User: The target is a tRNA-specific adenosine deaminase from Bacillota: MRKALELAKISYENKDIPIGCVIVKDCEIVGRGYNKKELYKDATAHAEMMALKEACNNLGTYHLEDCEMYVTLEPCAMCAGAIINFRLKKVYIGTENERFGCCGSKINLLDLGFNHSCEAEFGILKEECSNLISSFFKDLRK

The starting design is a 94-residue minibinder: SILENIKMNEEQQEQLRKLVKQMKKVEKNPTKENLKELKKISKQFLKSIKKTNKEIYKEIKKIIKQFLKAVKKGDKKQIKKLLKQVKKFLIIII

Predicted starting complex, target first:
Amino acid sequence: MRKALELAKISYENKDIPIGCVIVKDCEIVGRGYNKKELYKDATAHAEMMALKEACNNLGTYHLEDCEMYVTLEPCAMCAGAIINFRLKKVYIGTENERFGCCGSKINLLDLGFNHSCEAEFGILKEECSNLISSFFKDLRK
Amino acid sequence: SILENIKMNEEQQEQLRKLVKQMKKVEKNPTKENLKELKKISKQFLKSIKKTNKEIYKEIKKIIKQFLKAVKKGDKKQIKKLLKQVKKFLIIII
Repeated sequence: MRKALELAKISYENKDIPIGCVIVKDCEIVGRGYNKKELYKDATAHAEMMALKEACNNLGTYHLEDCEMYVTLEPCAMCAGAIINFRLKKVYIGTENERFGCCGSKINLLDLGFNHSCEAEFGILKEECSNLISSFFKDLRK
Repeated sequence: SILENIKMNEEQQEQLRKLVKQMKKVEKNPTKENLKELKKISKQFLKSIKKTNKEIYKEIKKIIKQFLKAVKKGDKKQIKKLLKQVKKFLIIII
């Protein structure tokens, strides 16, 4: 989770919501991403999407069944759907997204009876992940 | 928590990754060769972490001792539980 949190700080510097993500296979990072929504002016440029694309490129496949995701903020509907499509084994989440989270907050798309399900674990460095989000919105209001 | 404040240098992080990988290898296939390699990797990591974090040293040393006993007994449930406990450190620092 700390590597994902370091990536989230890059989004913060770019005035993007500070979200970071890593994809891990065999205890090794194979994909990295940070939120680039404002940087790219692309509503789909989420940390998870960037990390998944890099992982697929590095592994030469879109079958990520042996991979785990680490993300600082609970995935939205788009990224939860991507987690299912890439068939990820497990997702470690820093903090909940009460408004837009689709891995347990608004709905659990990871366990909705699709052709694949993914286990989610919340609370990994939760206070640090939550404080980074809160600090960003506080600075944005100033 | 104490676990959330874990700090390891890049060498210690690599040693912990190797430790978790070797524990998984022993879980799947507990050969004499795999156990010998686990003991070697464990000693290297424990020697390094003892200098920088005595609490992590004591906790992981205890877990590895119990893991080796569970492997000798063939207690697959206990092997999986103890591996999960060591992996919690890796989940934080990764």

Where do they meet?

Advisor: The site spans the target's N-terminus (Met1 to Lys3), a turn and its flanking strands (Val24 to Ile29), and a surface including Glu68, Tyr70, Tyr92, Ile124 and Leu125. The binder's first helix lies against the turn, while the end of its fourth helix meets the N-terminus and that surface. All structures and binding effects here are model predictions, so experiments could show something different.

User: Take the starting design as the reference, until a variant improves on it. Do the binder replacements Glu4Tyr, Arg17Tyr and Lys21Leu reduce binding?

Advisor: Yes, predicted binding falls sharply, and no reliable pose emerges. In the reference, Lys21 forms a salt bridge with target Glu28 and a hydrogen bond to the backbone of target Asp26. Leucine's side chain can do neither, though either tyrosine may also contribute.

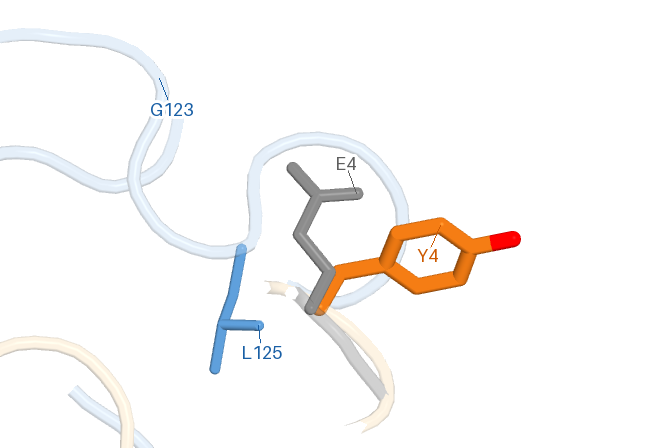
Glu4Tyr near target Gly123 and Leu125, with the old side chain gray, the new one orange and target residues blue. Here and below, any dashes link polar atoms that lie close in one sampled model; the discussion ignores those that don't recur across predictions.

User: Could Glu10Asp, Lys87Gln and Ile93Trp weaken the interaction?

Advisor: Yes, the prediction is weaker. Asp10 gains a salt bridge with target Lys3, and Trp93 rests against target Arg2, but neutral Gln87 loses the salt bridge to target Glu68. That loss may outweigh the gains.

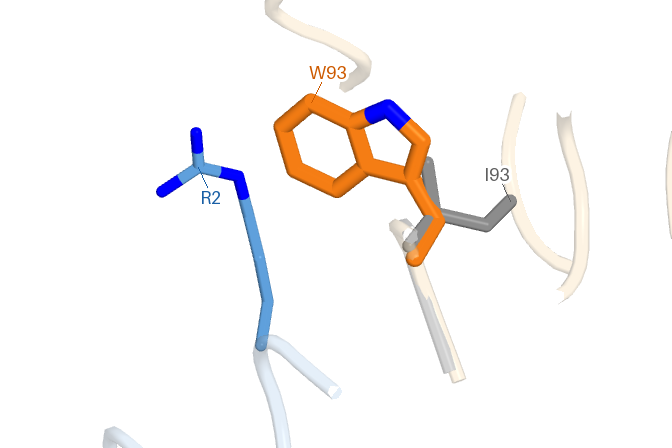
Ile93Trp beside target Arg2.

User: Would Arg17His, Leu90Phe and Ile94Lys be a gain or a loss for binding?

Advisor: A large predicted loss, with no dependable placement of the binder. Ile94, its last residue, normally sits against target Val24 and Tyr70. A charged lysine plausibly suits that hydrophobic spot poorly, although this variant cannot single it out.

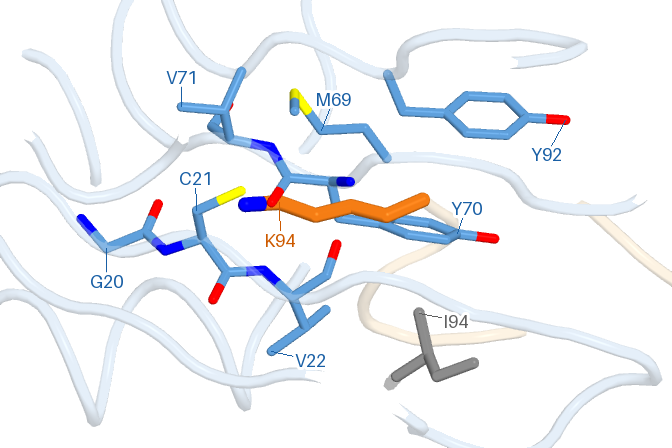
Ile94Lys overlaid on the reference pose, near target Val22, Tyr70 and Tyr92.

User: Would you expect Ile6Leu and Lys21Arg to destabilise the complex?

Advisor: No, predicted stability stays about the same. Position 6 only grazes target Arg2 either way. Arg21 preserves the positive charge, the salt bridge to target Glu28 and the hydrogen bond to target Asp26. Neither replacement is kept.

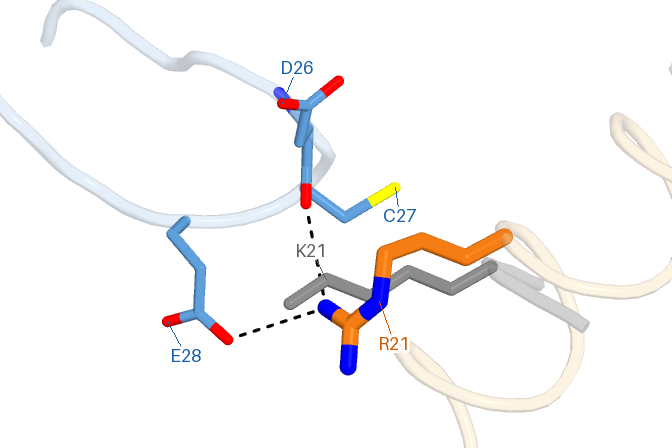
Lys21Arg with target Asp26, Cys27 and Glu28.

User: Do Glu10Gly, Arg17Lys and Leu90Phe reduce binding?

Advisor: No, predicted binding holds, and the reference stands. Position 10 has no lasting contact before or after, Lys17 adds a salt bridge to target Glu28, and Phe90 lies against target Cys27 as leucine does. Phe90 alone therefore seems unlikely to explain the earlier loss.

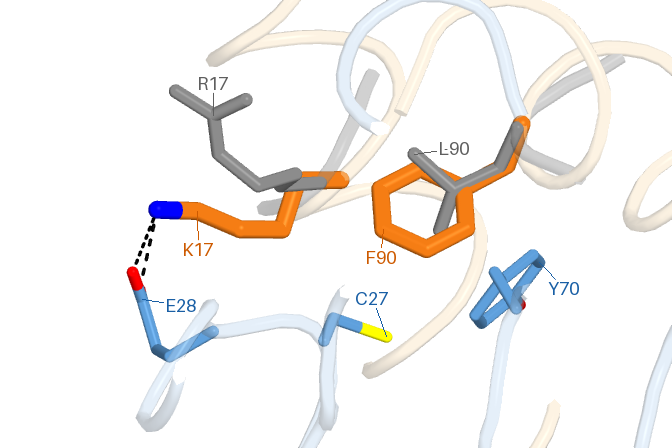
Arg17Lys and Leu90Phe near target Cys27, Glu28 and Tyr70.

User: Could Gln13Ile, Lys21His and Leu90Pro weaken the interaction?

Advisor: Yes, severely in the prediction, which leaves the binding arrangement uncertain. Histidine is shorter than Lys21 and mostly neutral, a poor partner for target Glu28. Proline may also distort the fourth helix where Leu90 meets target Cys27.

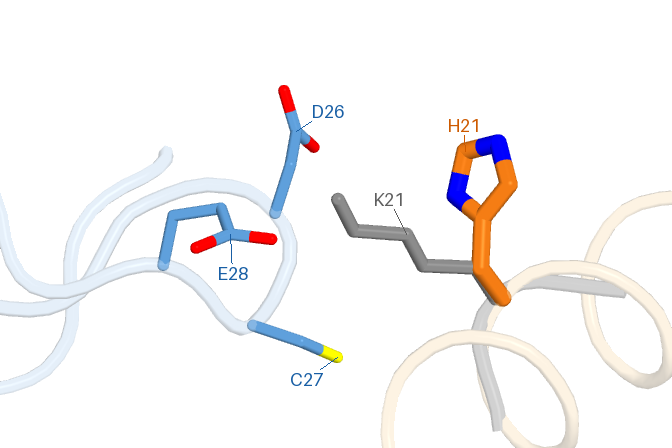
Lys21His overlaid on the reference pose, by target Asp26, Cys27 and Glu28.

User: Would Val20Ser, Ile91Leu and Ile94Val be a gain or a loss?

Advisor: A heavy predicted loss, without a trustworthy pose. Each replacement alters a hydrophobic contact: Val20 with target Cys27, Ile91 with target Tyr70, Tyr92 and Ile124, and Ile94 with target Val24 and Tyr70. Shrinking or reshaping them together may spoil the fit.

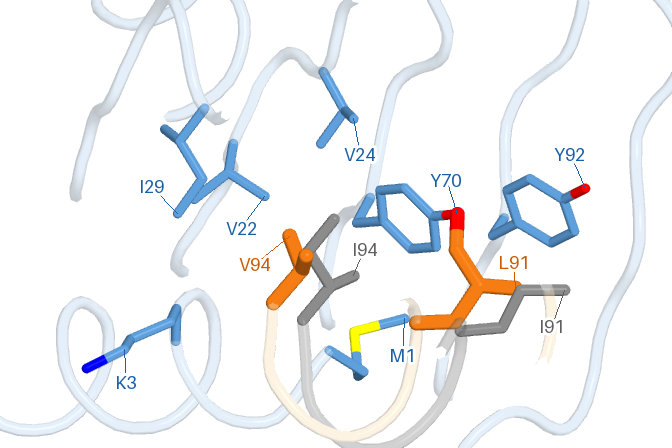
Ile94Val and Ile91Leu near target Val24, Ile29, Tyr70 and Tyr92.

User: Would you expect Glu10Arg, Glu14Asp and Ile91Leu to destabilise the complex?

Advisor: Yes, it is predicted to be far less stable, with no settled pose. In the reference, Glu10 has no steady partner and Glu14 sits near the like-charged target Glu28, so suspicion falls on Leu91. It branches farther from the backbone than isoleucine and may fit the target's tyrosines differently.

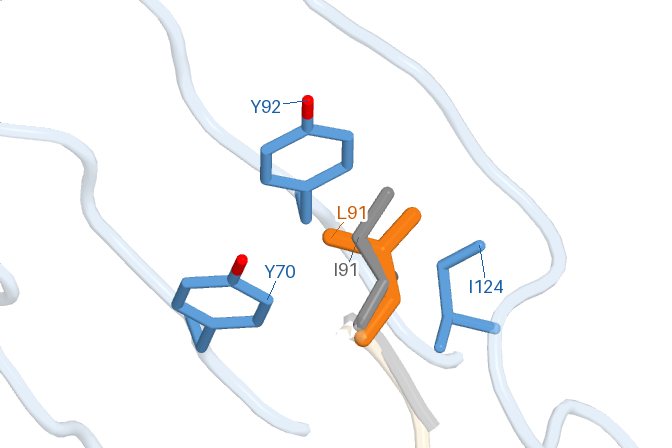
Ile91Leu with target Tyr70, Tyr92 and Ile124.

User: Do Lys21Tyr and Lys87Arg reduce binding?

Advisor: Yes, predicted binding drops. Arg87 retains the salt bridge to target Glu68. Tyr21 still touches target Asp26 but gives up the hydrogen bond there and the salt bridge to target Glu28, making it the likelier cause.

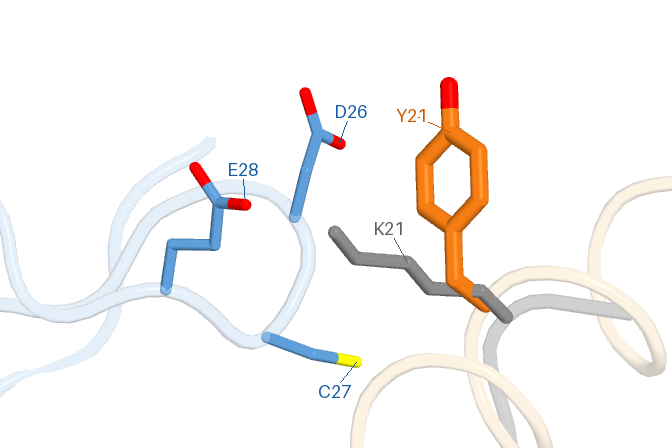
Lys21Tyr beside target Asp26, Cys27 and Glu28.

User: Could Glu4Ser and Gln13Pro weaken the interaction?

Advisor: Yes, it is modelled as weaker. Glu4's backbone hydrogen bond to target Arg2 and its contact with target Leu125 both disappear. Pro13 loses a faint contact with target Lys3 and may disturb the first helix.

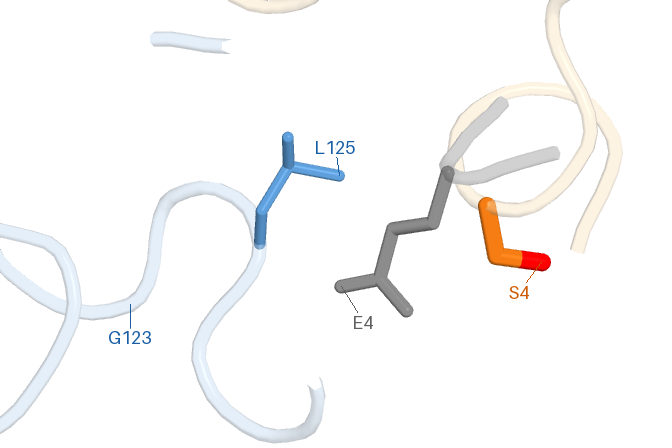
Glu4Ser near target Gly123 and Leu125.

User: Would Glu4Met, Asn5Tyr and Leu90Asp be a gain or a loss?

Advisor: A large predicted loss, and the binder cannot be placed reliably. Aspartate puts a charge where Leu90 covers target Cys27, which is probably costly. The replacements in the binder's opening loop may matter too.

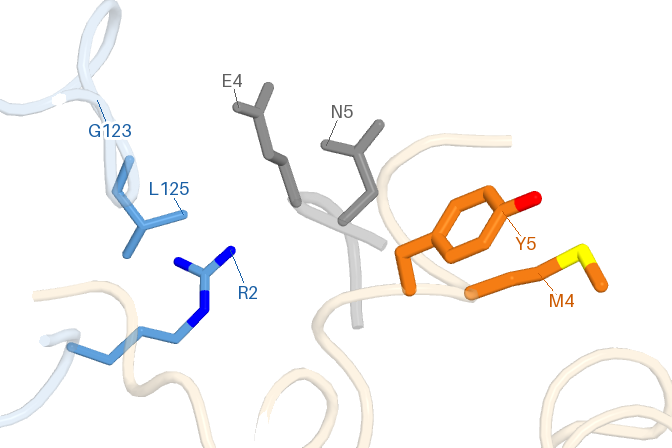
Glu4Met and Asn5Tyr overlaid on the reference pose, near target Arg2, Gly123 and Leu125.

User: Would you expect Asn5Asp and Ile94Lys to destabilise the complex?

Advisor: Yes, greatly, according to a prediction that finds no convincing pose. Asn5 has no regular target contact in the reference, which strengthens the inference that lysine is a poor substitute for Ile94 against target Val24 and Tyr70.

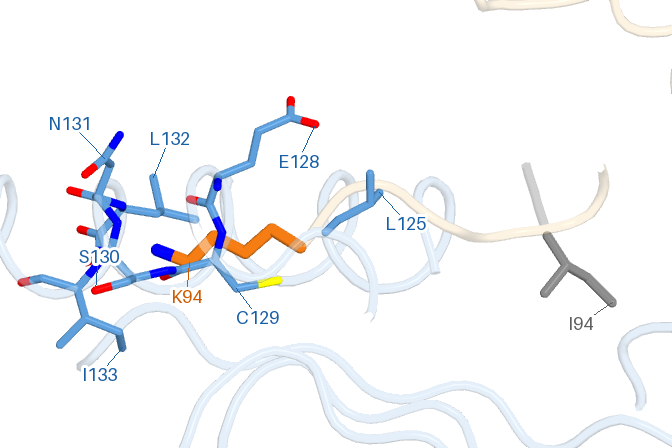
Ile94Lys overlaid on the reference pose, with target Leu125, Glu128 and Leu132.

User: Do Gln13Tyr, Val20Gly and Ile93Phe reduce binding?

Advisor: Yes, predicted binding is much lower. Both new aromatic rings only brush the target. Gly20 loses valine's contact with target Cys27, and binder Lys21 loses its own Cys27 contact and its hydrogen bond to target Asp26. Glycine may loosen this stretch of helix, and new contacts from binder Leu3 and Ile6 apparently do not compensate.

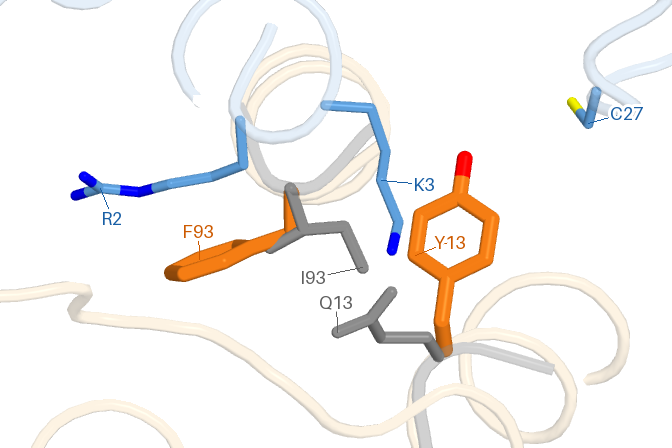
Ile93Phe and Gln13Tyr with target Arg2, Lys3 and Cys27.

User: Could Lys21Arg, Ile92Val and Ile94Leu weaken the interaction?

Advisor: Unlikely; they are predicted to strengthen it, and this variant becomes the reference. Leu94 keeps target Val24 and Tyr70 and also reaches Ile29. Val92 preserves backbone hydrogen bonds to target Met1 and Arg2 and contact with Leu125, while Arg21 still pairs with target Glu28. The hydrogen bonds from position 21 to target Asp26 and from 94 to target Arg2 are lost. Leu94's broader packing may explain the gain, but it is not isolated.

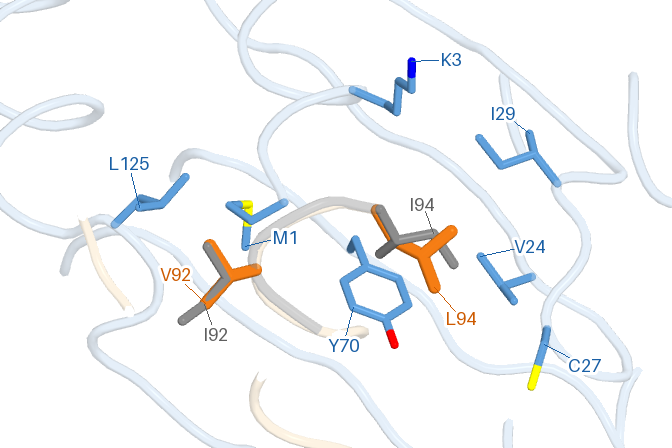
Ile94Leu and Ile92Val with target Met1, Val24, Ile29, Tyr70 and Leu125.

User: Would Glu4Asp, Leu90Ile and Leu94Gln be a gain or a loss against this new reference?

Advisor: A large predicted loss. Asp4 loses the backbone hydrogen bond to target Arg2, and Ile90 hardly reaches target Cys27. Gln94 adds hydrogen bonds but loses target Ile29, so polar contacts seem a poor trade for hydrophobic packing here. The reference's salt bridge between Arg17 and target Glu28 also goes.

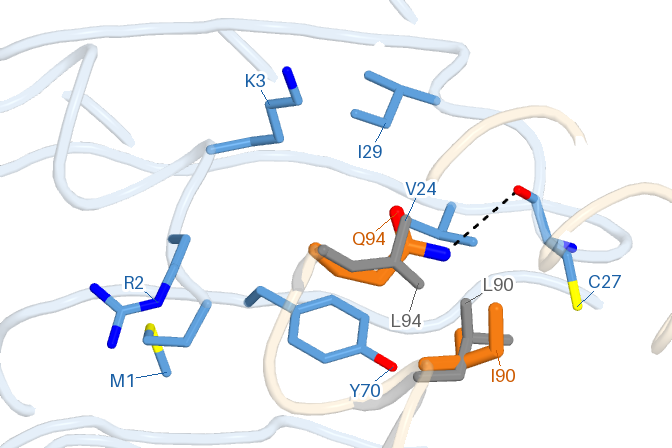
Leu94Gln and Leu90Ile with target Val24, Cys27, Ile29 and Tyr70.

User: Would you expect Glu10Leu, Glu14Asp and Leu94Arg to destabilise the complex?

Advisor: Yes, predicted stability falls steeply, leaving no credible pose. Leu10 cannot make the salt bridge that Glu10 has with target Lys3 in this reference. Arg94 again brings charge to the hydrophobic spot, probably with the same drawback as lysine.

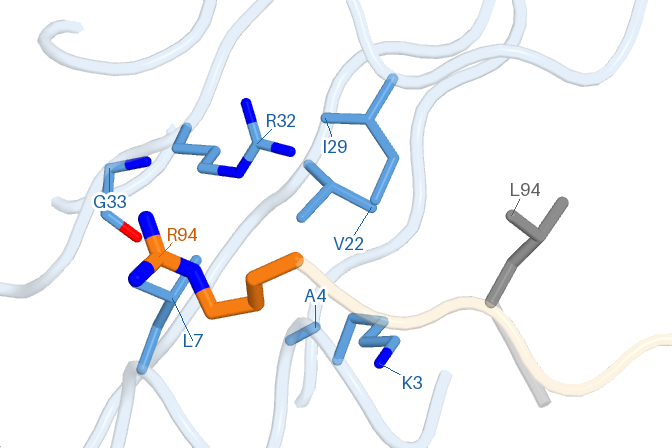
Leu94Arg overlaid on the reference pose, near target Lys3, Ala4, Val22 and Ile29.

User: Do Arg17Gln, Lys87Arg and Ile91Met reduce binding?

Advisor: Yes, by a wide predicted margin. Gln17 trades the salt bridge with target Glu28 and packing against Cys27 for a hydrogen bond to the Cys27 backbone. Arg87 and Met91 keep their predecessors' partners, so any cost from them is not evident in the contacts.

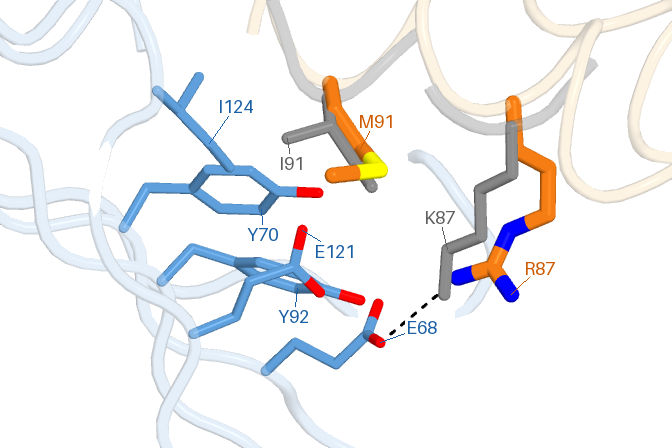
Ile91Met and Lys87Arg with target Glu68, Tyr70, Tyr92 and Ile124.

User: Could Gln13Glu and Ile91Val weaken the interaction?

Advisor: Unlikely; the predicted interaction is stronger, and both replacements join the reference. Glu13 turns a glancing contact with target Lys3 into a salt bridge, taking over from binder Glu10, and Arg21 regains the hydrogen bond to target Asp26. Val91, branched next to the backbone like isoleucine, still fits against target Tyr70, Tyr92 and Ile124. Either replacement could account for the gain.

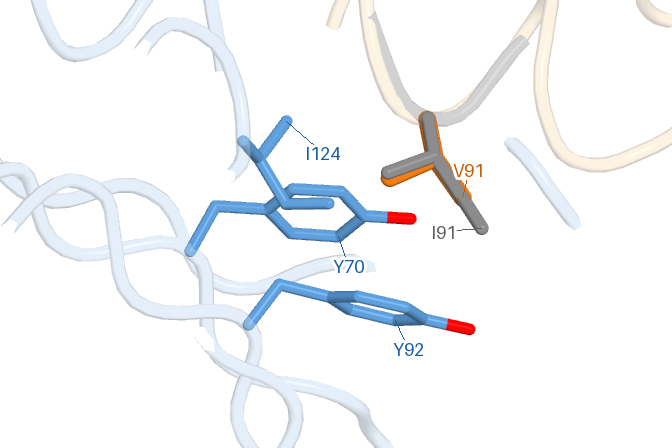
Ile91Val with target Tyr70, Tyr92 and Ile124.

User: Would Val91Phe and Val92Tyr be a gain or a loss?

Advisor: A large predicted loss. Phe91 keeps the same partners, and Tyr92 adds contact with target Ile124 but loses its backbone hydrogen bond to target Met1. Binder Lys87 also parts from target Glu68. The bulky rings may push the helix end out of position.

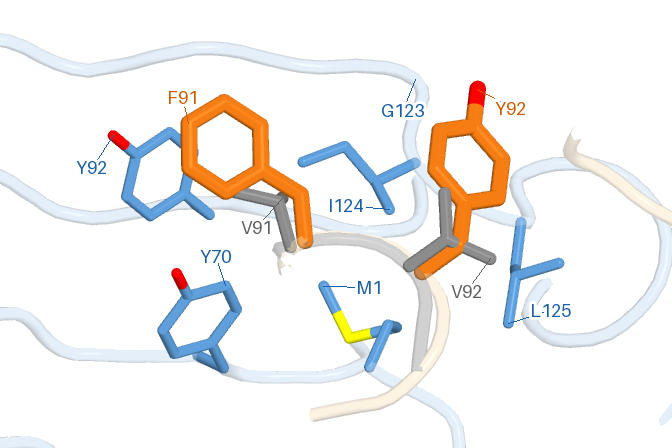
Val91Phe and Val92Tyr with target Met1, Tyr70, Tyr92, Ile124 and Leu125.

User: Which design is best overall, and what does this target want from a binder?

Advisor: The best predicted binder carries Gln13Glu, Lys21Arg, Ile91Val, Ile92Val and Ile94Leu, and its interface is modelled with confidence: SILENIKMNEEQEEQLRKLVRQMKKVEKNPTKENLKELKKISKQFLKSIKKTNKEIYKEIKKIIKQFLKAVKKGDKKQIKKLLKQVKKFLVVIL

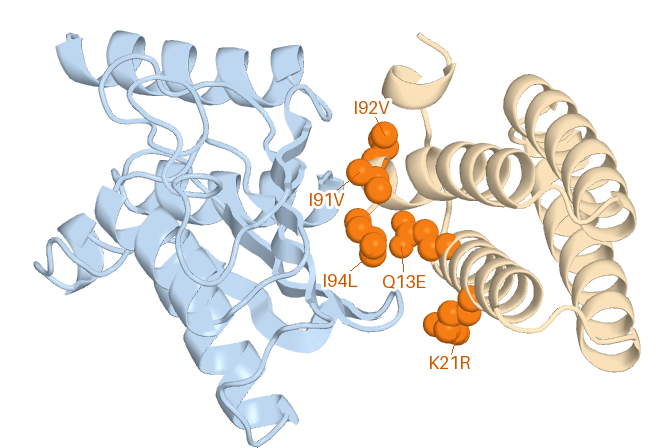
The final complex, with the target pale blue, the binder pale orange and side chains that differ from the start as orange spheres.

The predictions favor a compact hydrophobic C-terminus whose backbone, at positions 91, 92 and 94, hydrogen-bonds to the target's N-terminus. Position 91 suits valine or isoleucine against target Tyr70, Tyr92 and Ile124. Position 92 suits the same pair against target Leu125, and 94 suits leucine against target Val24, Ile29 and Tyr70. Val20 and leucine or phenylalanine at 90 cover target Cys27.

Around that core, they favor complementary charges: arginine or lysine at 17 and 21 for target Glu28, Lys87 for target Glu68, and Glu13 for target Lys3. Glu4 is worth keeping, with its backbone bond to target Arg2.

Since replacements always came in groups, individual preferences remain inferences. The predictions argue against charged or polar side chains at 94, leucine or methionine at 91, aromatic rings at 91 and 92, removing the positive charge at 17, 21 or 87, and proline or glycine where the helices touch the target.